Designing a minibinder against a protein arginine phosphatase

The target is a low molecular weight protein arginine phosphatase from Clostridia. Its site combines a stretch of helix with several loops, and the binder, 72 residues long, meets it with two helices.

Target sequence: MKTILFVCTGNTCRSSMAEAILISILKENNAAEKIKVISAGTGAFSGDHASPNSIKVMEEKGIDISGHRSTLLSRELIDEAAIILTMTQNHKRNVLRLAPDAAEKVFTLKEFSYGDDVDLNERNDILDPFGHSIEVYKSCRDEIEEALRRAWEKRYFKFCVE

Starting design: RKRKRKKGDDDDDEEEEEFEAFEKFLAKLYDALDDARREVEAASGEEVREKGRKIYLEIYPFAEELEREALQ

Co-folded model of the target and the binder:
């Protein structure tokens, strides 16, 4: 069983939502037993809840993340993962600072999901909604979901379900 | 004997040195933030930990924004 690791800063907003969204997509496609999905933060405290706004916007999609507990990114998690998907280029750089040998399996979510089909310049990052309105959290959630559904439809996760 | 290098090579070397210095600065910055997080988690007393968490959570995103702006 292959592991997919999502990475952001605090593991209370973006990566916690990404984890739950991919799990929901896997369930929709009878693949939840084939892929382990986890998330972590480059600067997280371990054991924190997802942010209230993250919980709220995910609830609107019928996805409960109130049980989420944040995890500090570690070398052990990086080594476990088959693919590491970061929210931003900064996060990707920080994963590689901790584990330079992981370069072949670390991507931003946008570059993984859009690959050769889109210009990846300034739109590579999924920006931090923390400190902003709930509408920014909704936009962030939808941006993550769009990327993940595209990657699923394009069969970019096929390596993990074999 | 020769006192000067060719000008073209100096520009490339200088740019590479500046990038390496910036990367070293960033690595030290994130290492220091990591040390701070460990100190906050290890602090005795819940009030000290709570205040330390708030400070850390304000500083870390600022460091990320500086990195993003510098690398645009």
């Amino acid at each position: 069983m292959k592991t997919i690791l999502f990475v952001c800063t605090g593991n209370t907003c973006r990566s916690s939502m990404a984890e739950a969204i991919l799990i929901s997509i896997l369930k929709e496609n009878n693949a939840a037993e084939k892929i382990k999905v986890i998330s972590a933060g480059t600067g997280a405290f371990s054991g924190d809840h997802a942010s209230p706004n993250s919980i709220k916007v995910m609830e609107e999609k019928g996805i409960d993340i109130s049980g989420h507990r944040s995890t500090l990114l570690s070398r052990e998690l990086i080594d476990e993962a088959a693919i590491i998907l970061t929210m931003t280029q900064n996060h990707k750089r920080n994963v590689l600072r901790l584990a330079p040998d992981a370069a072949e399996k670390v991507f931003t979510l946008k570059e993984f999901s859009y690959g050769d089909d889109v210009d990846l310049n300034e739109r590579n990052d999924i920006l931090d909604p923390f400190g902003h309105s709930i509408e920014v959290y909704k936009s962030c959630r939808d941006e993550i979901e769009e990327a993940l559904r595209r990657a699923w439809e394009k069969r970019y996760f096929k390596f993990c379900v074999e | 004997r020769k006192r000067k290098r060719k000008k073209g090579d100096d520009d490339d070397d200088e740019e590479e040195e500046e990038f390496e210095a910036f990367e070293k600065f960033l690595a030290k910055l994130y290492d220091a933030l990591d040390d701070a997080r460990r100190e906050v988690e290890a602090a005795s007393g819940e009030e000290v930990r709570e205040k330390g968490r708030k400070i850390y959570l304000e500083i870390y995103p600022f460091a990320e924004e500086l990195e993003r702006e510098a690398l645009q």

The target's loops present Thr9, Gly43, an aromatic Phe45 and the acidic Asp48, Asp125 and Asp128. Its helix presents Asn90, Asn94 and the basic Arg93 and Arg97. All structures and outcomes here are computed, with a predicted interface score rather than an experiment deciding each verdict.

Each round mutates the best design so far, called the reference. Mutated residues are always the binder's, and the residues they touch are the target's.

Problem 1. Glu23 forms a salt bridge with target Arg97, while Glu67 pairs with Arg93 and Arg97 and touches Asn90. What happens with arginine in place of Glu23 and phenylalanine in place of Glu67?

Solution. The variant ranks far lower, with no reliable placement on the target. Stripping both acids from a basic patch probably explains it.

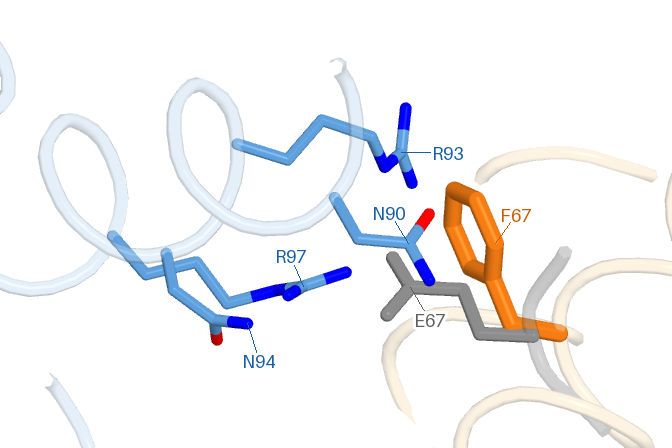
Phenylalanine in place of Glu67, overlaid near Arg93 and Arg97, with the old side chain gray, the new orange and target residues blue. These views use one predicted model apiece and draw its polar contacts as dashes; the text counts only contacts that most of the models share.

Problem 2. Glu41 rests against target Phe45, and Glu64 hydrogen-bonds to Thr9 and, through backbone, Asn90. How about arginine in place of Glu41 and aspartate in place of Glu64?

Solution. This is a much poorer predicted binder, of uncertain position. Aspartate may be too short to reach Thr9, though either mutation could be responsible.

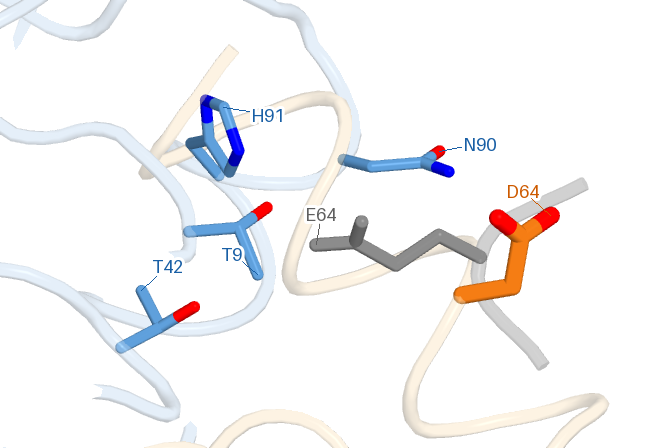
Aspartate in place of Glu64, overlaid near Thr9 and Asn90.

Problem 3. Leu57 lies against target Phe45, and Leu71 against Arg93. What does phenylalanine in place of each do?

Solution. The design ranks higher and becomes the reference. Both rings keep those partners, and binder Glu67 now also leans on Arg93. Broad, flat side chains plausibly cover an aromatic ring and an arginine better, but their shares cannot be separated.

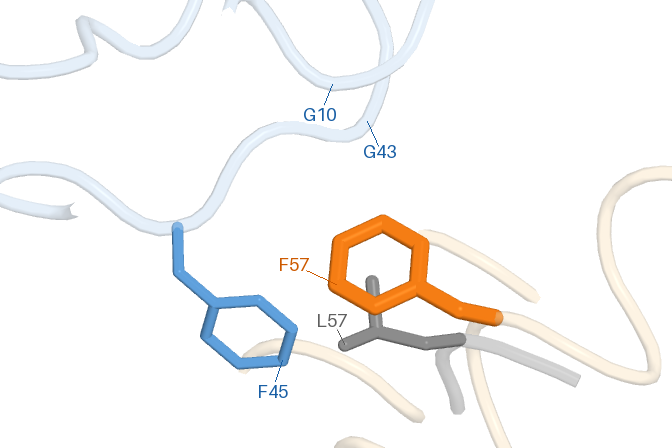
Phenylalanine in place of Leu57, with Gly10, Gly43 and Phe45.

Problem 4. On the first helix, Leu26 grazes target Arg97, and Tyr30 lies across Asn94 and Arg97. What of phenylalanine in place of Leu26 and isoleucine in place of Tyr30?

Solution. The pair is far inferior by the score, and no dependable complex emerges. Isoleucine may lack tyrosine's reach, or the new ring may crowd Arg97.

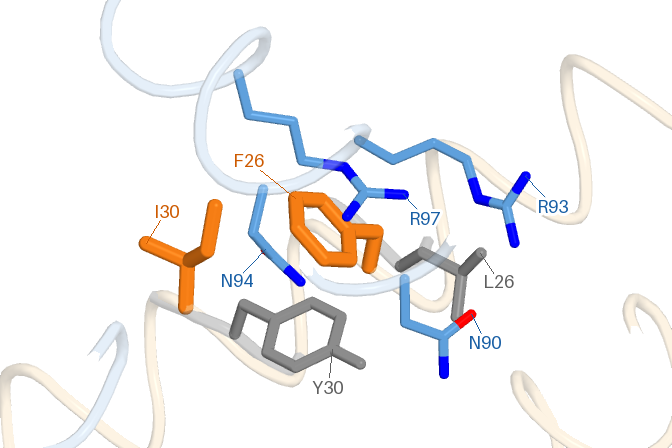
Phenylalanine in place of Leu26 and isoleucine in place of Tyr30, overlaid near Asn94 and Arg97.

Problem 5. Arg37 touches target Phe45 and Leu72. Tyr60 covers Thr9 and Gly43 and hydrogen-bonds to Thr42. What follows from isoleucine in place of Arg37 and asparagine in place of Tyr60?

Solution. The ranking falls sharply, and the docking is uncertain. Both replacements are shorter and may leave the loops uncovered.

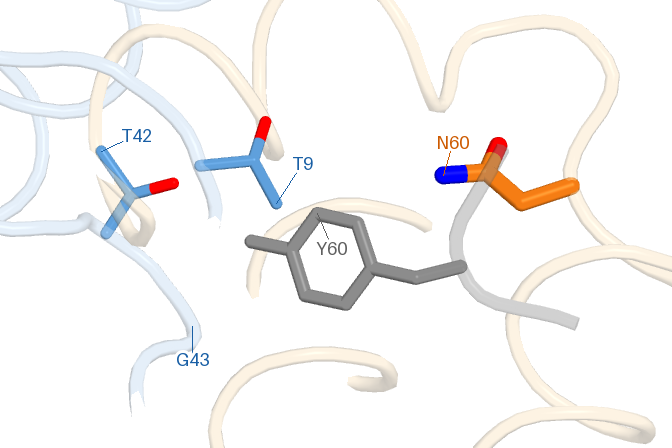
Asparagine in place of Tyr60, overlaid near Thr9, Thr42 and Gly43.

Problem 6. Arg37 meets Phe45 and Leu72, while Arg68 only brushes target Asn90 and Asp125. How does proline in place of Arg37 fare, with lysine in place of Arg68?

Solution. It ranks far lower, without a trustworthy arrangement. Proline seems the likelier cause, since it removes the long side chain and tends to break helices.

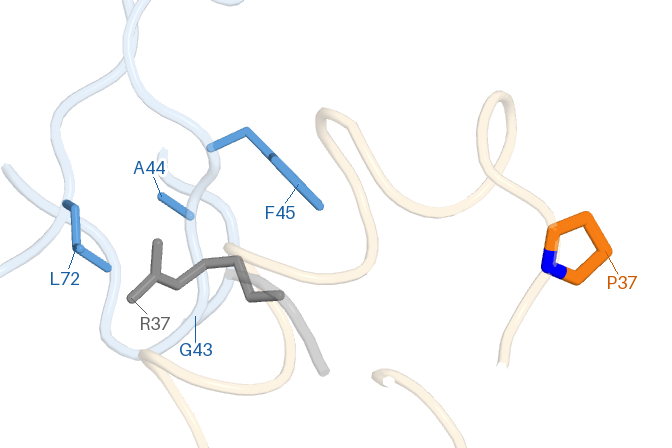
Proline in place of Arg37, overlaid near Phe45 and Leu72.

Problem 7. Arg53 touches target Phe45 and pairs with Asp48, and Glu67 bridges Arg93 and Arg97. What about lysine in place of Arg53 and aspartate in place of Glu67?

Solution. The score is essentially unchanged, so the reference stays. The salt bridges survive, although Asp67 no longer lies along Arg93. Binder Tyr30 gains a hydrogen bond to Asn94 and Phe57 reaches Gly10, while Glu64 loses its close fit against Thr9. Charge seems to matter more than exact shape at the mutated positions.

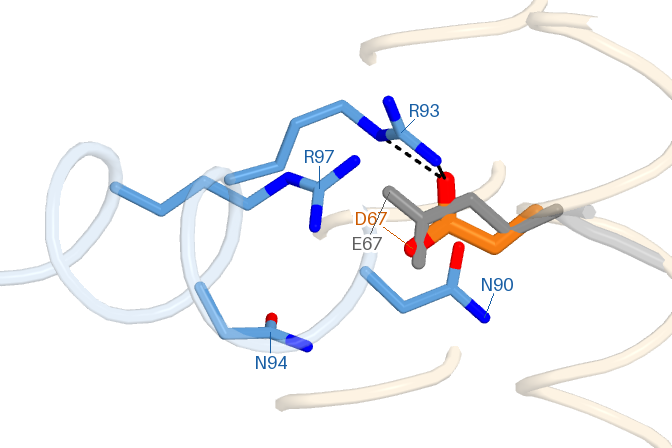
Aspartate in place of Glu67, with Asn90, Arg93 and Arg97.

Problem 8. Tyr30 lies on target Asn94 and Arg97. Tyr56 covers Gly43 and Phe45 and hydrogen-bonds to the Gly43 backbone. Where does leucine in place of Tyr30, with arginine in place of Tyr56, rank?

Solution. Far lower, and the model cannot place it with confidence. Each helix loses a ring that probably helps seat it.

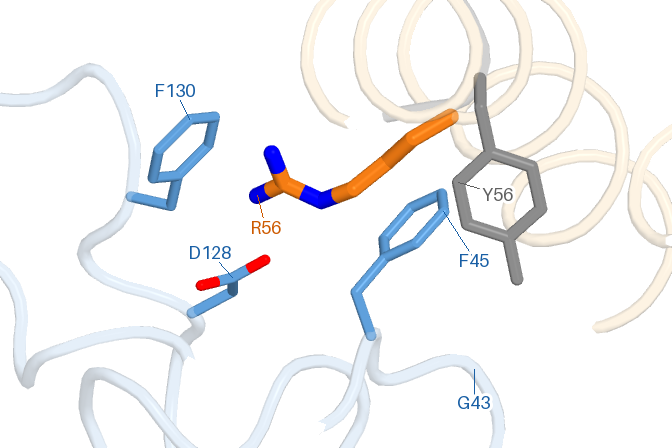
Arginine in place of Tyr56, overlaid near Gly43 and Phe45.

Problem 9. Tyr60 hydrogen-bonds to target Thr42, and Glu64 bonds to Thr9 while sitting near the like-charged Asp128. What comes of tryptophan in place of Tyr60 and glutamine in place of Glu64?

Solution. The result is a poorer predicted binder. Trp60 touches Thr9, Thr42 and Gly43 but loses the hydrogen bond. Gln64 keeps its bonds to Thr9 and Asn90 and adds one to His91, yet fits less closely against Thr9. Binder Phe57 reaches Gly10. The losses apparently outweigh these gains and any relief of repulsion.

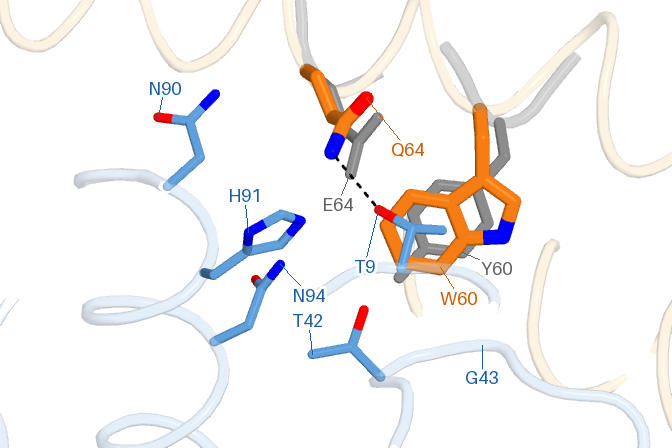
Tryptophan in place of Tyr60 and glutamine in place of Glu64, with Thr9, Thr42 and His91.

Problem 10. Phe57 sits against target Phe45, and Arg68 skims Asn90 and Asp125. What about lysine in place of Phe57 and methionine in place of Arg68?

Solution. The variant is far inferior by the score, with no settled position. A charge may be unwelcome where leucine and phenylalanine both fit, though losing Arg68 could contribute.

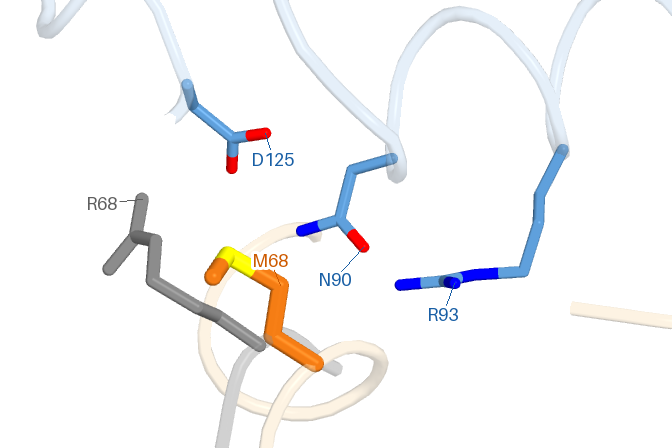
Methionine in place of Arg68, with Asn90, Arg93 and Asp125.

Problem 11. Arg37 contacts target Phe45 and Leu72, and Glu67 pairs with Arg93 and Arg97. What happens with glutamate in place of Arg37 and aspartate in place of Glu67?

Solution. The design ranks far lower and docks unreliably. Asp67 was tolerated in round 7, so suspicion falls on the shorter, oppositely charged Glu37.

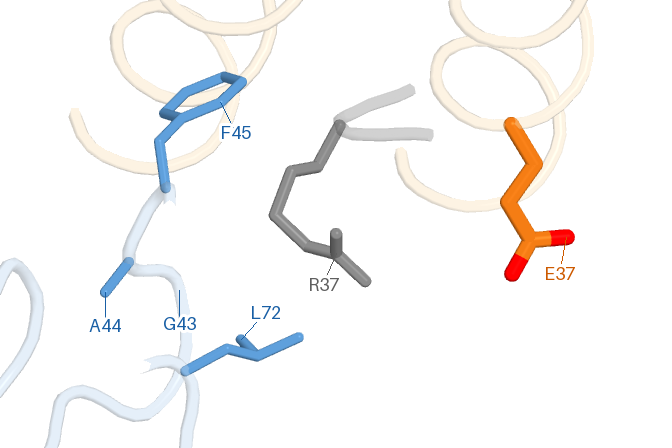
Glutamate in place of Arg37, overlaid near Phe45 and Leu72.

Problem 12. Phe57 touches target Phe45, and Glu64 bonds to Thr9 and Asn90. How do leucine in place of Phe57 and lysine in place of Glu64 compare?

Solution. They give a much poorer predicted binder, with no credible placement. The starting design docked with Leu57, which points to Lys64, a side chain unable to accept hydrogen bonds as glutamate does.

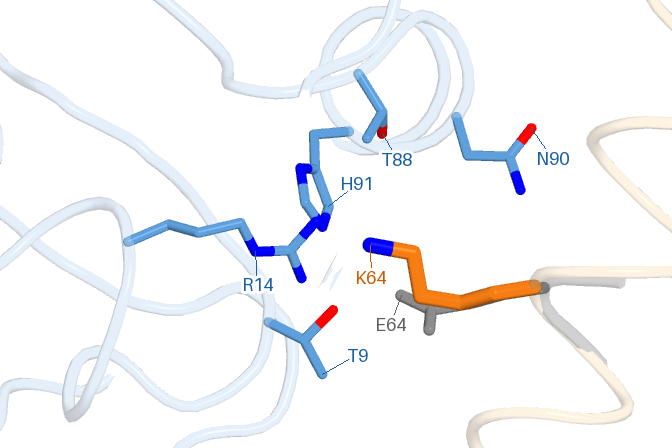
Lysine in place of Glu64, overlaid near Thr9, Arg14 and Asn90.

Problem 13. Val40 rests on target Phe45, and Glu64 on Thr9. What of alanine in place of Val40 and aspartate in place of Glu64?

Solution. The pair ranks far lower. Ala40 hardly reaches Phe45, and Asp64 bonds to Asn90 but leaves Thr9. Binder Tyr60 switches its hydrogen bond from Thr42 to Thr9 and leaves Gly43, while Tyr56 loses its bond to Gly43. Shortening seems to disturb the whole loop fit, despite new contacts from binder Arg37 to Gly43 and Glu41 to Ser46.

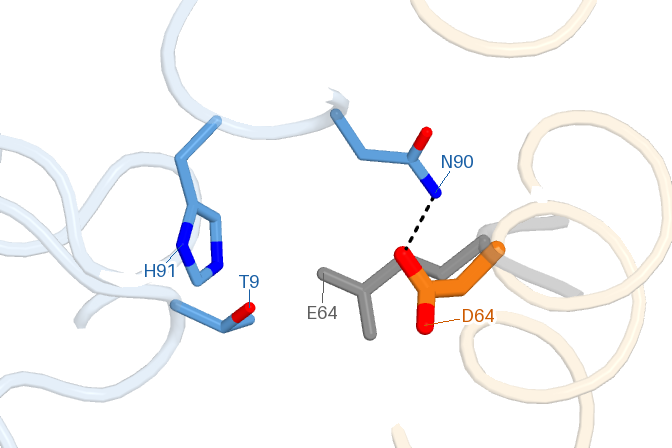
Aspartate in place of Glu64, with Thr9, Asn90 and His91.

Problem 14. Arg37 and Tyr56 both touch target Phe45, and Tyr56 also bonds to Gly43. What follows from tyrosine in place of Arg37 and serine in place of Tyr56?

Solution. The variant is far inferior by the score, its position doubtful. Serine probably cannot span the gap to Gly43, and a ring at 37 may fit poorly.

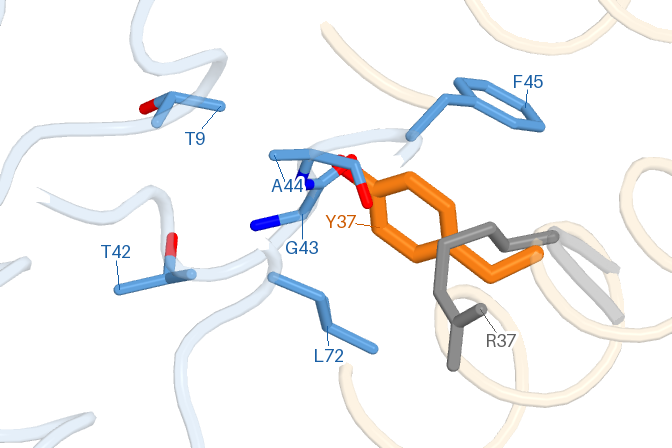
Tyrosine in place of Arg37, overlaid near Gly43, Phe45 and Leu72.

Problem 15. Tyr60 bonds to target Thr42, and Glu67 pairs with Arg93 and Arg97. What about phenylalanine in place of Tyr60 and glutamine in place of Glu67?

Solution. The ranking drops steeply, and no reliable complex forms in the model. Shapes hardly change, suggesting that the hydroxyl, the charge or both matter.

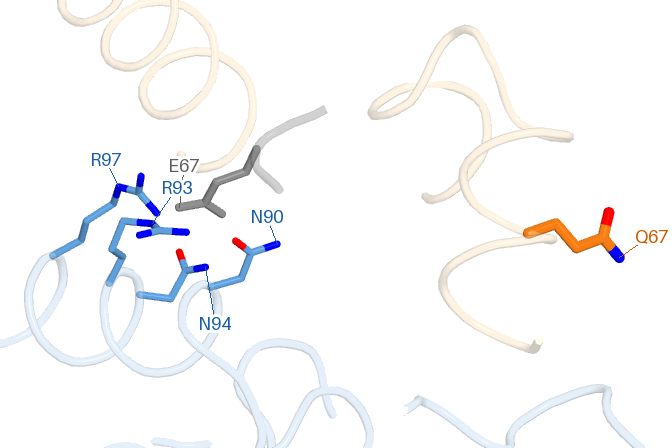
Glutamine in place of Glu67, overlaid near Arg93 and Arg97.

Problem 16. Glu67 and Phe71 both lie against target Arg93. How does asparagine in place of Glu67 fare, with isoleucine in place of Phe71?

Solution. It is a much poorer predicted binder, uncertainly docked. Aspartate is about the size of asparagine and was tolerated, so lost charge is a likely cause, perhaps alongside the lost ring.

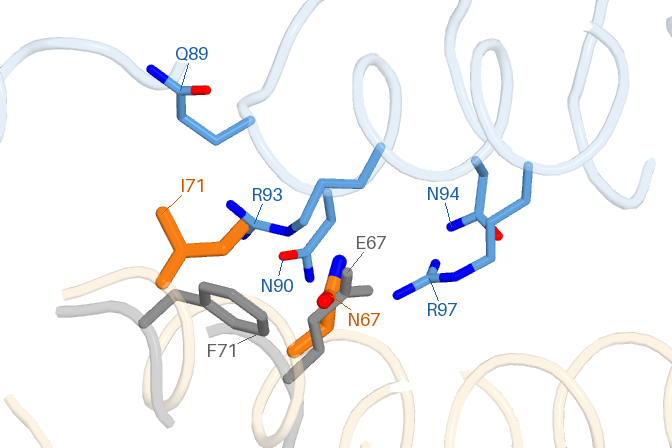
Asparagine in place of Glu67 and isoleucine in place of Phe71, overlaid near Arg93 and Arg97.

Problem 17. Arg53 touches target Phe45 and pairs with Asp48, while Pro61 has no steady partner. What comes of lysine in place of Arg53 and tyrosine in place of Pro61?

Solution. The design is superior by the score and becomes the reference. Lys53 keeps arginine's contacts, Tyr61 lies against Thr9 and hydrogen-bonds to Asp128, and binder Phe57 extends to Thr9 and Gly10. Tyr61 is the probable source, adding contacts while removing a proline from the helix, though it is not tested alone.

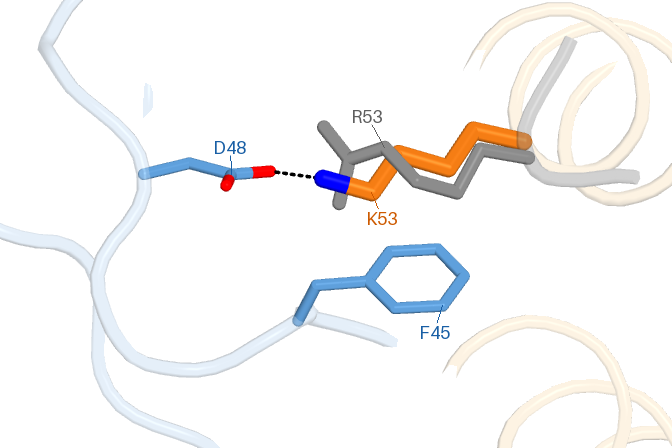
Lysine in place of Arg53, with Phe45 and Asp48.

Problem 18. Tyr30 covers target Asn94 and Arg97, and Tyr56 covers Gly43 and Phe45. What of glutamate in place of Tyr30 and arginine in place of Tyr56?

Solution. The variant ranks far lower, with no dependable placement. An acid near Arg97 apparently cannot make up for the missing rings.

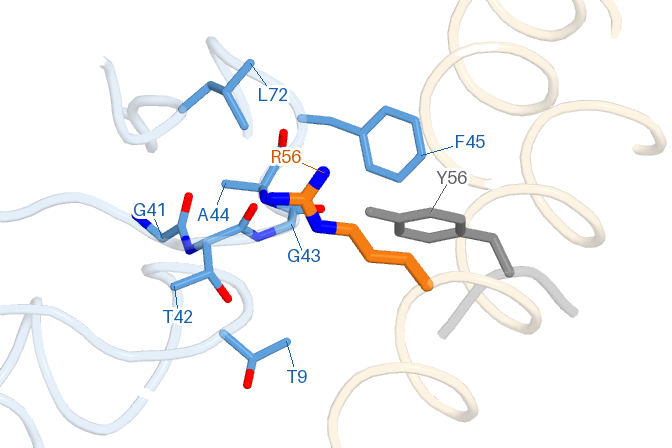
Arginine in place of Tyr56, overlaid near Thr42, Gly43 and Phe45.

Problem 19. Lys53 pairs with target Asp48, and Tyr61 meets Thr9 and Asp128. What happens with leucine in place of Lys53 and asparagine in place of Tyr61?

Solution. The pair is far inferior by the score, and its docking is unresolved. Leucine cannot form the salt bridge, and asparagine is probably too short to stand in for tyrosine.

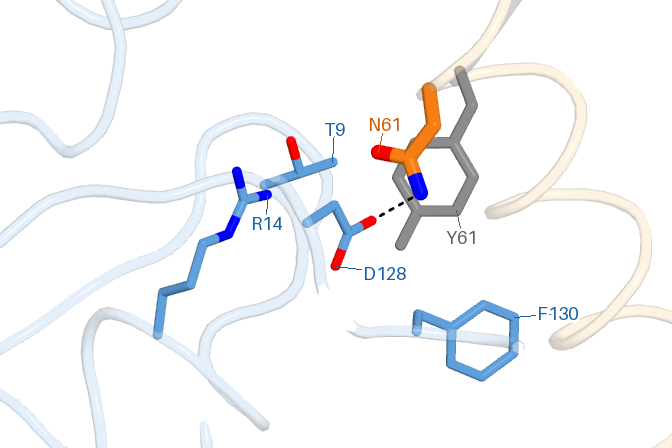
Asparagine in place of Tyr61, overlaid near Thr9 and Asp128.

The best design comes from round 17 and carries Lys53, Phe57, Tyr61 and Phe71. It ranks far higher than the start, with a confidently predicted interface.

Final design: RKRKRKKGDDDDDEEEEEFEAFEKFLAKLYDALDDARREVEAASGEEVREKGKKIYFEIYYFAEELEREAFQ

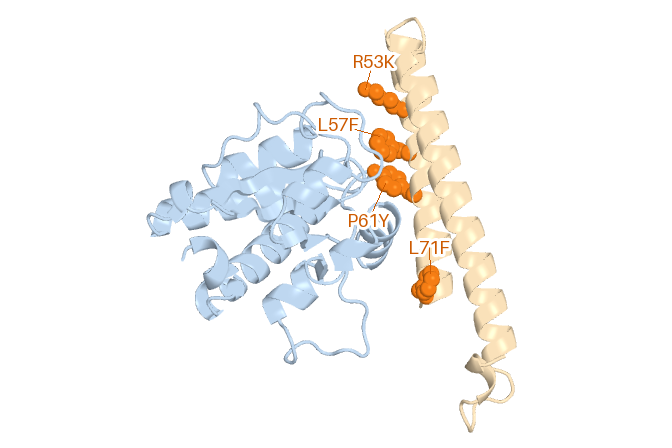
The final complex, with the target pale blue, the binder pale orange and side chains that differ from the start as orange spheres.

What, then, does this target want? Mutations came in pairs, so single positions are judged by inference. Over the target's Thr9 and Gly43 to Phe45 loops, the predictions favor aromatic binder residues: Phe57, and tyrosines at 56, 60 and 61 whose hydroxyls can hydrogen-bond. They favor Arg37 and Val40 beside Phe45, a full-length Glu64 reaching Thr9, and lysine or arginine at 53 facing Asp48. Against the target's helix, they favor acids at 23 and 67 for Arg97 and Arg93, flanked by Tyr30 and Phe71. They disfavor neutralizing those salt bridges, trading rings for small or charged side chains, shortening the residues that reach the loops, and placing proline within a contact helix.